A binder for the ArnR1-like winged helix-turn-helix domain-containing protein of Methanosphaera faces a site of mixed chemistry. Nonpolar side chains, which favor burial, lie among lysines, histidines and an aspartate, whose polar groups need new partners if they lose their water.

Target sequence: MQSTEEIEKDILATLFKHGCIGKHHTPIINLCRNLNQYSCKEIKKGIKALRKQKYINLYKTYHGMDVRIVPSKLQEIKKIIALDQ

Starting minibinder, 70 residues: PPGETPEERRRRLREKYGNAINYNISLIQVFLELIAENPGSSELVRKYTRKIRKHLRELRKAIRKLEAVN

The binder's first helix lays Asn19, Tyr23, Ser26, Leu27, Val30 and Phe31 across two helical stretches of the target, Phe16 to His18 and Lys78 to Ala82. From its second helix, Lys51 reaches target Gln85. Every structure, gain, loss and neutral effect described here is computed, not measured. Each trial alters the working design, the best binder so far.

The first trial makes the change p.Leu27His, at a leucine that rests against target Ile81 and Ala82. The variant is predicted to bind far more weakly and has no reliable modelled position on the target. A polar ring probably suits these nonpolar neighbors poorly.

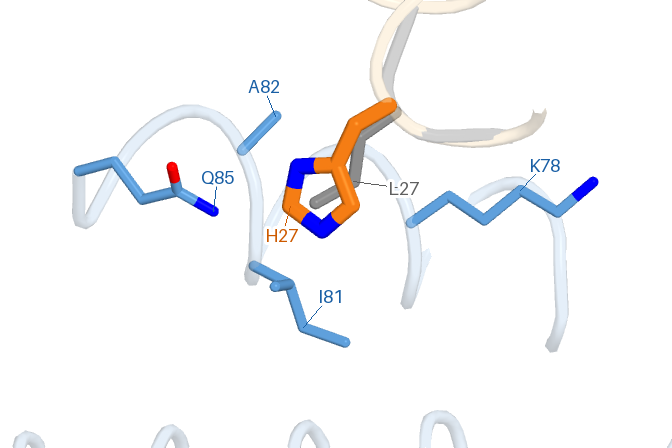
The change p.Leu27His overlaid on the earlier pose, with the old side chain gray, the new one orange, and target Lys78, Ile81, Ala82 and Gln85 blue. Throughout, dashed lines are the polar contacts of just the one model drawn; the text follows the consensus of the predictions, so the two can differ.

At the same contact with target Ile81 and Ala82, p.Leu27Trp is expected to reduce affinity sharply, again leaving the binding mode uncertain. Tryptophan is largely nonpolar, so size and shape seem to matter here as well.

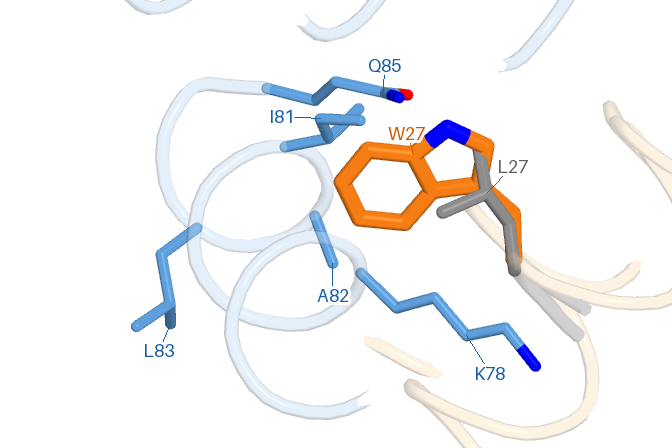
An overlay of p.Leu27Trp on the earlier pose, beside target Ile81, Ala82 and Leu83.

The change p.Tyr23Glu replaces a ring that lies against target Phe16 and Lys17. It is predicted to weaken binding greatly, and no dependable complex emerges. Glutamate could in principle pair with the lysine, but apparently cannot replace tyrosine's broad packing surface.

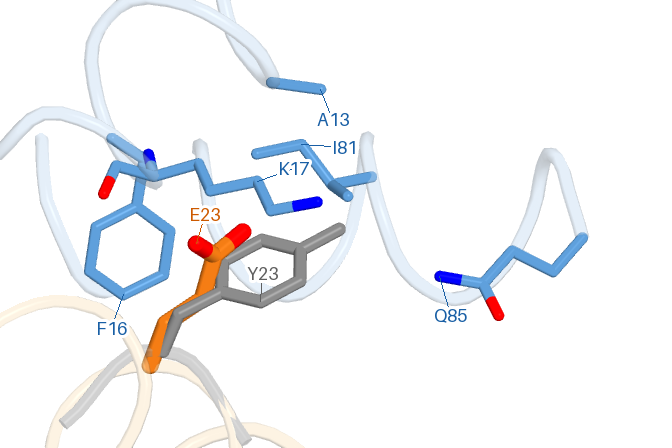
An overlay of p.Tyr23Glu on the earlier pose, near target Phe16 and Lys17.

Next comes p.Pro2Glu + p.Tyr23Phe + p.Glu37Lys. Binder Pro2, in a loop, has no lasting target contact, Tyr23 meets target Phe16 and Lys17, and Glu37 grazes target Lys79. The variant is predicted to bind more weakly, with its placement unresolved. The missing hydroxyl or repulsion between lysines could contribute, but this trial cannot separate them.

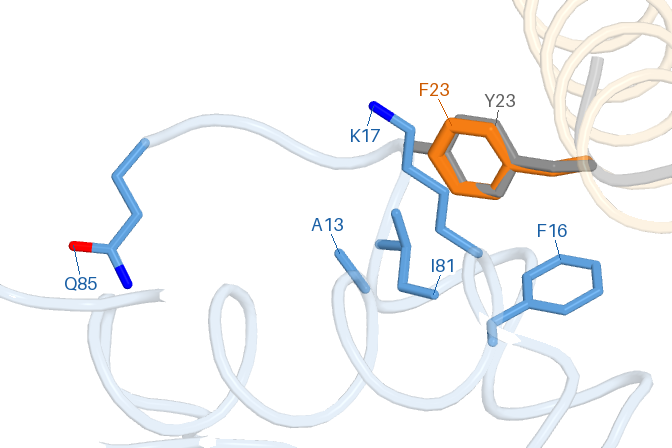
The change p.Tyr23Phe with target Ala13, Phe16, Lys17 and Ile81.

In p.Leu34Met, the original first-helix leucine only brushes target Leu83. Predicted affinity is essentially unchanged, and the starting design stays. Methionine settles against that target leucine while binder Val30 leaves target Lys79, so gain and loss may cancel.

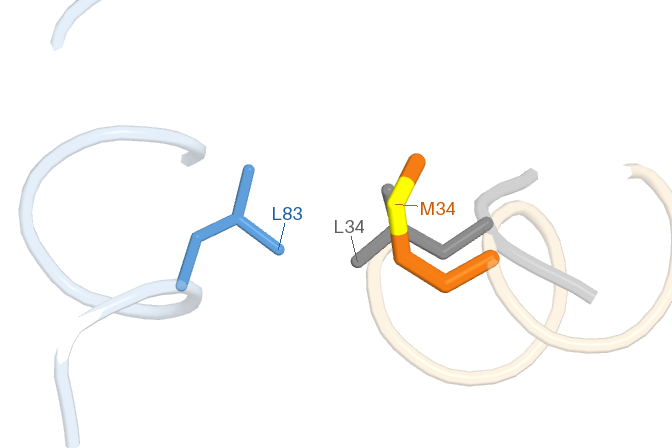
The change p.Leu34Met beside target Leu83.

The change p.Asn19Ala removes an amide that touches target His18 and hydrogen-bonds to its backbone. It is predicted to strengthen binding and enters the working design. Alanine keeps the contact without the hydrogen bond. That bond may never have repaid the cost of stripping water from the amide, and alanine also favors a helix more than asparagine does.

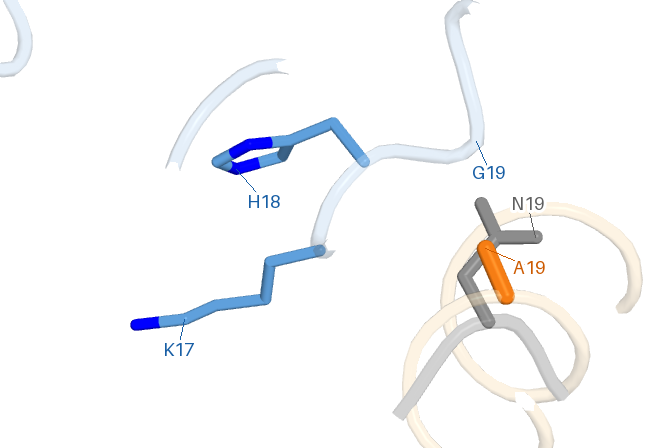
The change p.Asn19Ala with target Lys17, His18 and Gly19.

With p.Phe31Val, a ring resting on target Ala82 becomes a short branched group. Affinity is expected to stay about level, and the change is not kept. Valine still meets the alanine, suggesting that the ring is dispensable, but the binder shifts. Its Tyr23, Leu34 and Tyr48 gain target Ile81, Lys79 and Leu83 respectively, while its Ala19 and Ser26 lose target His18 and Lys78.

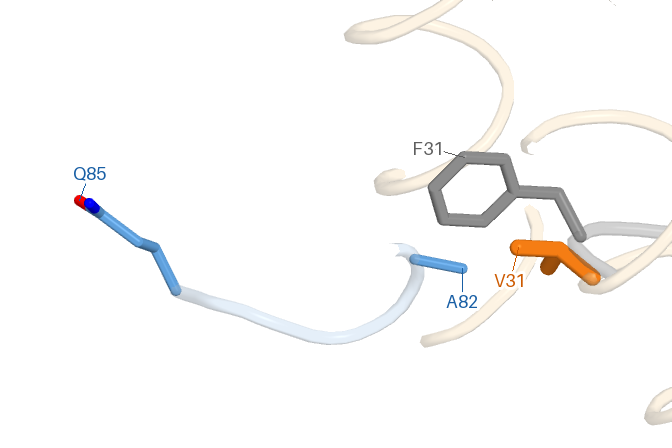
The change p.Phe31Val near target Ala82 and Gln85.

The change p.Tyr23Leu exchanges the ring on target Phe16 and Lys17 for an aliphatic group. This variant is predicted to bind much more weakly and cannot be placed with confidence. Nonpolar character alone seems insufficient here.

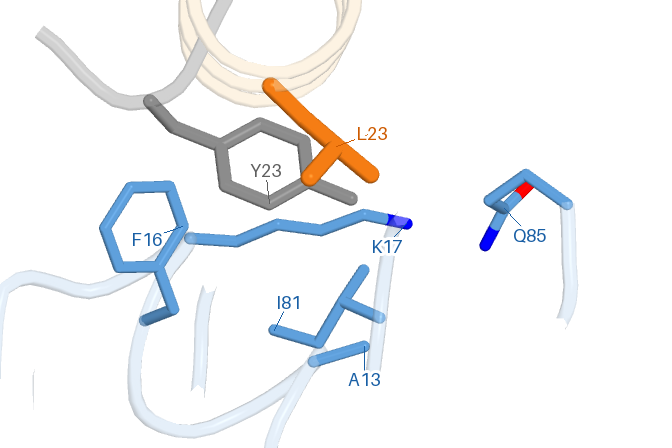
The change p.Tyr23Leu with target Phe16, Lys17 and Ile81.

Binder Ser26 sits against target Phe16 and Lys78, and p.Ser26Gln lengthens it. The change is expected to enhance affinity and joins Ala19 in the working design. Glutamine keeps both contacts and hydrogen-bonds to the lysine, plausibly thanks to its longer reach. Binder Leu27 also gains target Phe16, and binder Glu37 forms a salt bridge with target Lys79.

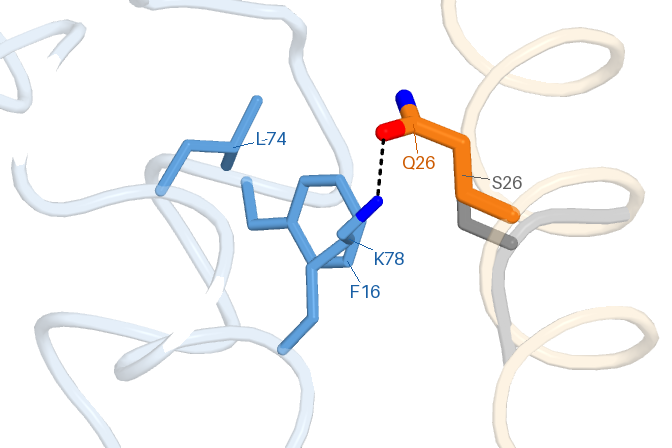
The change p.Ser26Gln among target Phe16, Leu74 and Lys78.

The trial p.Ala19Gly + p.Phe31Ile + p.Leu34Tyr alters residues that now touch target His18, Ala82 and Leu83 respectively. Predicted binding is about the same, so the working design stands. Glycine only skims target Lys17, while isoleucine and tyrosine keep their predecessors' partners. The binder shifts, adding packing on target Ala13, Lys79 and Leu83 but losing the salt bridge and its contacts with target Gln85, in what looks like an even trade.

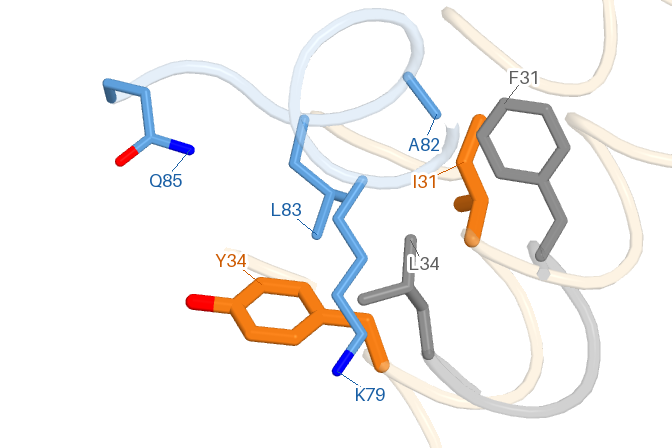
The changes p.Phe31Ile + p.Leu34Tyr with target Lys79, Ala82 and Leu83.

The change p.Leu34Glu puts a charge where leucine lies against target Leu83. It is predicted to weaken binding severely, leaving no well-defined complex. Since methionine and, in combination, tyrosine are tolerated here, the likely problem is a carboxylate beside a nonpolar side chain.

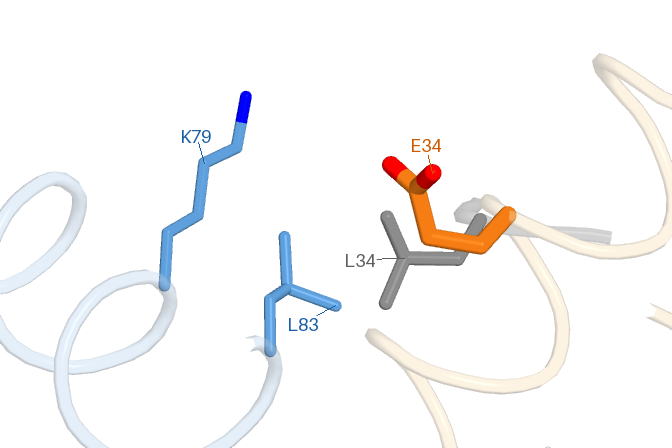
The change p.Leu34Glu near target Lys79 and Leu83.

Now p.Tyr23Phe is tried alone, at the contact with target Phe16 and Lys17. It is expected to reduce affinity greatly. Phenylalanine keeps both partners and adds target Ile81, and binder Val30 gains target Lys79. However, binder Ala19, Leu27 and Lys51 lose target His18, Phe16 and Gln85 respectively. The hydroxyl seems to matter, though no modelled hydrogen bond explains why.

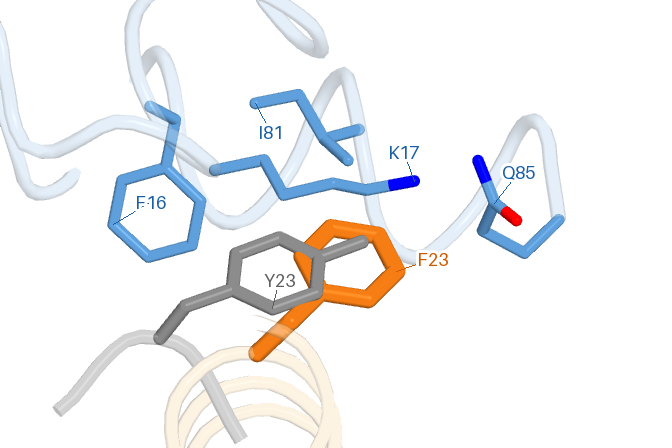
The change p.Tyr23Phe beside target Phe16, Lys17, Ile81 and Gln85.

On the second helix, p.Lys47Tyr replaces a lysine in glancing contact with target Gln85. The variant is predicted to bind far more weakly, and its docking is uncertain. So slight a contact does not explain this, although losing a positive charge near target Asp84 may play a part.

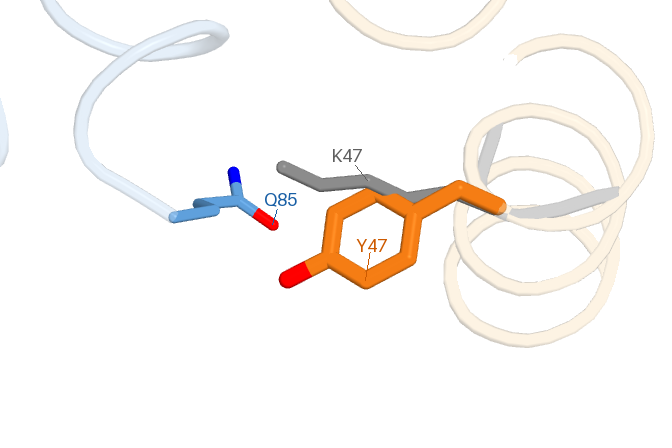
An overlay of p.Lys47Tyr on the earlier pose, with target Gln85.

In p.Glu15Arg + p.Gln26Ser + p.Leu34Ala, the first-helix glutamate has no stable target partner, the glutamine engages target Phe16 and Lys78, and the leucine meets target Leu83. The combination is predicted to bind more tightly and becomes the working design. Arginine reaches target His24, serine keeps the packing without the hydrogen bond, and alanine scarcely reaches its partner.

The binder also shifts. Its Val30 and Tyr48 now cover target Leu83 and its Lys47 pairs with target Asp84, while its Leu27, Glu37 and Lys51 lose their links to target Phe16, Lys79 and Gln85. The new seating may outweigh the return to serine, but no single change can take the credit.

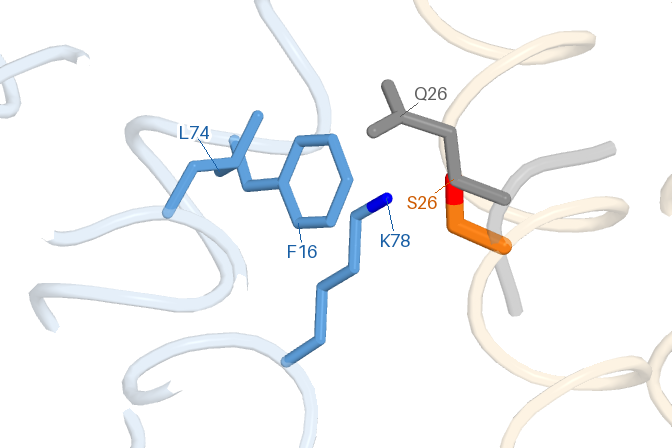
The change p.Gln26Ser among target Phe16, Leu74 and Lys78.

The trial p.Tyr23Met + p.Leu27Pro + p.Lys47Ala replaces the ring on target Phe16 and Lys17, the leucine on target Ile81 and Ala82, and the lysine paired with target Asp84. It is predicted to weaken binding drastically, and no credible arrangement is found. All three positions have been sensitive before, and proline tends to disrupt helices, so each change may contribute.

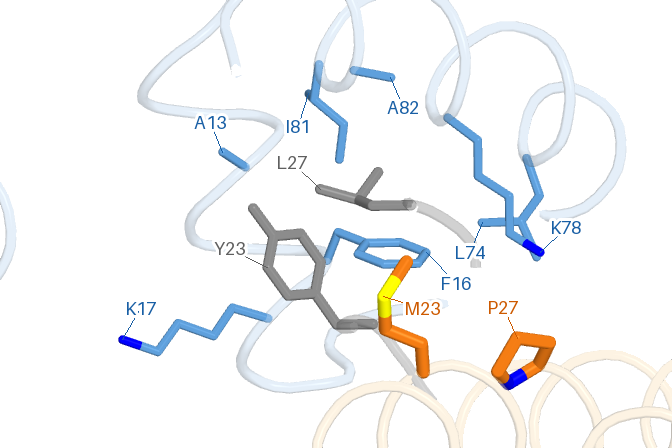
The changes p.Tyr23Met + p.Leu27Pro with target Phe16, Lys17, Ile81 and Ala82.

The change p.Tyr48Leu shortens the second-helix residue that covers target Leu83. It is expected to reduce affinity. Leucine makes no persistent contact, probably for lack of reach, and the salt bridge from binder Lys47 to target Asp84 disappears too.

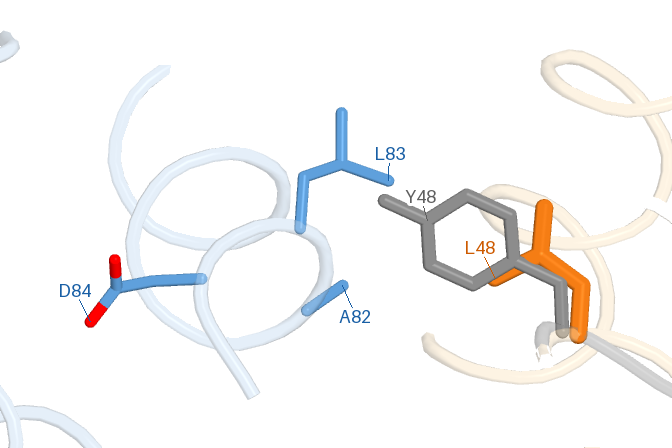
The change p.Tyr48Leu near target Ala82, Leu83 and Asp84.

In p.Ala19Val + p.Asn22Ser + p.Ser26Ala, all on the first helix, the alanine touches target His18, the asparagine brushes target Phe16, and the serine meets target Phe16 and Lys78. The variant is predicted to bind much more weakly. Valine adds target Gly19, binder Ser22 has no steady partner, and binder Ala26 keeps both contacts. Binder Leu27, however, loses target Ile81 and Ala82. The bulkier valine might lever the helix away, but its effect is not isolated.

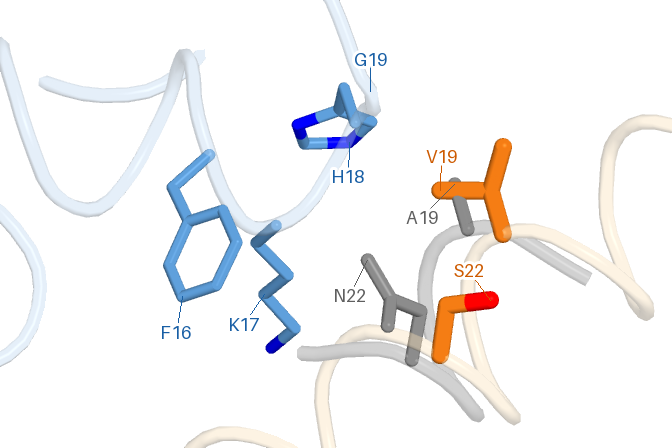
The changes p.Ala19Val + p.Asn22Ser with target Phe16, Lys17, His18 and Gly19.

The change p.Phe31Leu returns to the ring on target Ala82. It is predicted to strengthen binding and is kept. Leucine holds the same contact, while binder Lys51 gains a hydrogen bond to the backbone of target Ala82 and a salt bridge with target Asp84. Leucine may let the second helix settle closer. Smaller size alone is an incomplete explanation, since valine and, in combination, isoleucine are neutral in earlier working designs.

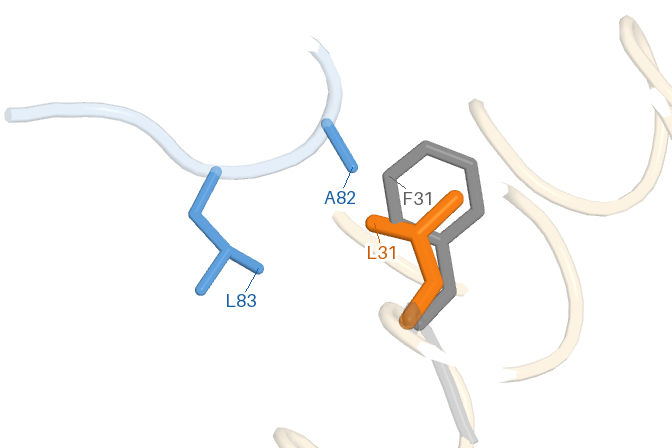
The change p.Phe31Leu beside target Ala82 and Leu83.

The best design overall carries p.Glu15Arg + p.Asn19Ala + p.Phe31Leu + p.Leu34Ala. It is predicted to bind far more tightly than the starting design, through a confidently modelled interface.

Final sequence: PPGETPEERRRRLRRKYGAAINYNISLIQVLLEAIAENPGSSELVRKYTRKIRKHLRELRKAIRKLEAVN

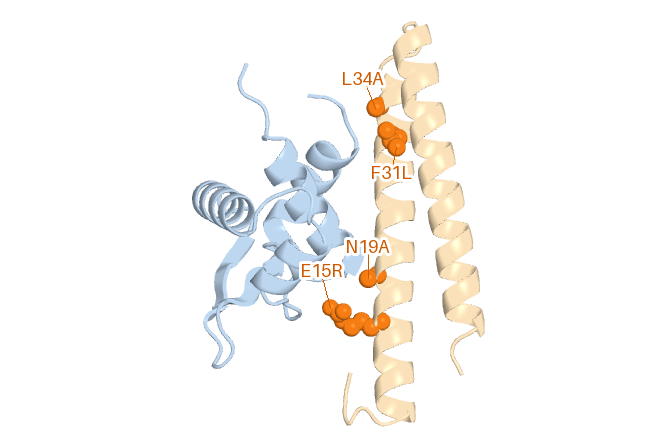
The whole final complex, with the target pale blue, the binder pale orange, and side chains that differ from the start as orange spheres.

For this target, the predictions favor a closely fitted nonpolar center with polar contacts at both ends. At the center, binder Tyr23 lies on target Phe16, Lys17 and Ile81, and binder Leu27 on target Lys78, Ile81 and Ala82. Binder Val30, Leu31 and Tyr48 extend the packing over target Ala82 and Leu83. Binder position 26 takes serine or glutamine, with glutamine favored in the only direct comparison.

At one end, the favored binder sets a small Ala19 against target His18, while its Arg15 touches target His24 and hydrogen-bonds to the backbone of target His18 and Gly19. At the other, its Lys47 and Lys51 pair with target Asp84, whose backbone also forms a hydrogen bond with binder Tyr48.

In the binder, the predictions disfavor replacing Tyr23, even with phenylalanine, and putting a polar or oversized ring at position 27. They also argue against giving up Lys47, shortening Tyr48 to leucine, or placing a negative charge at position 34, which otherwise accommodates uncharged side chains of quite different sizes.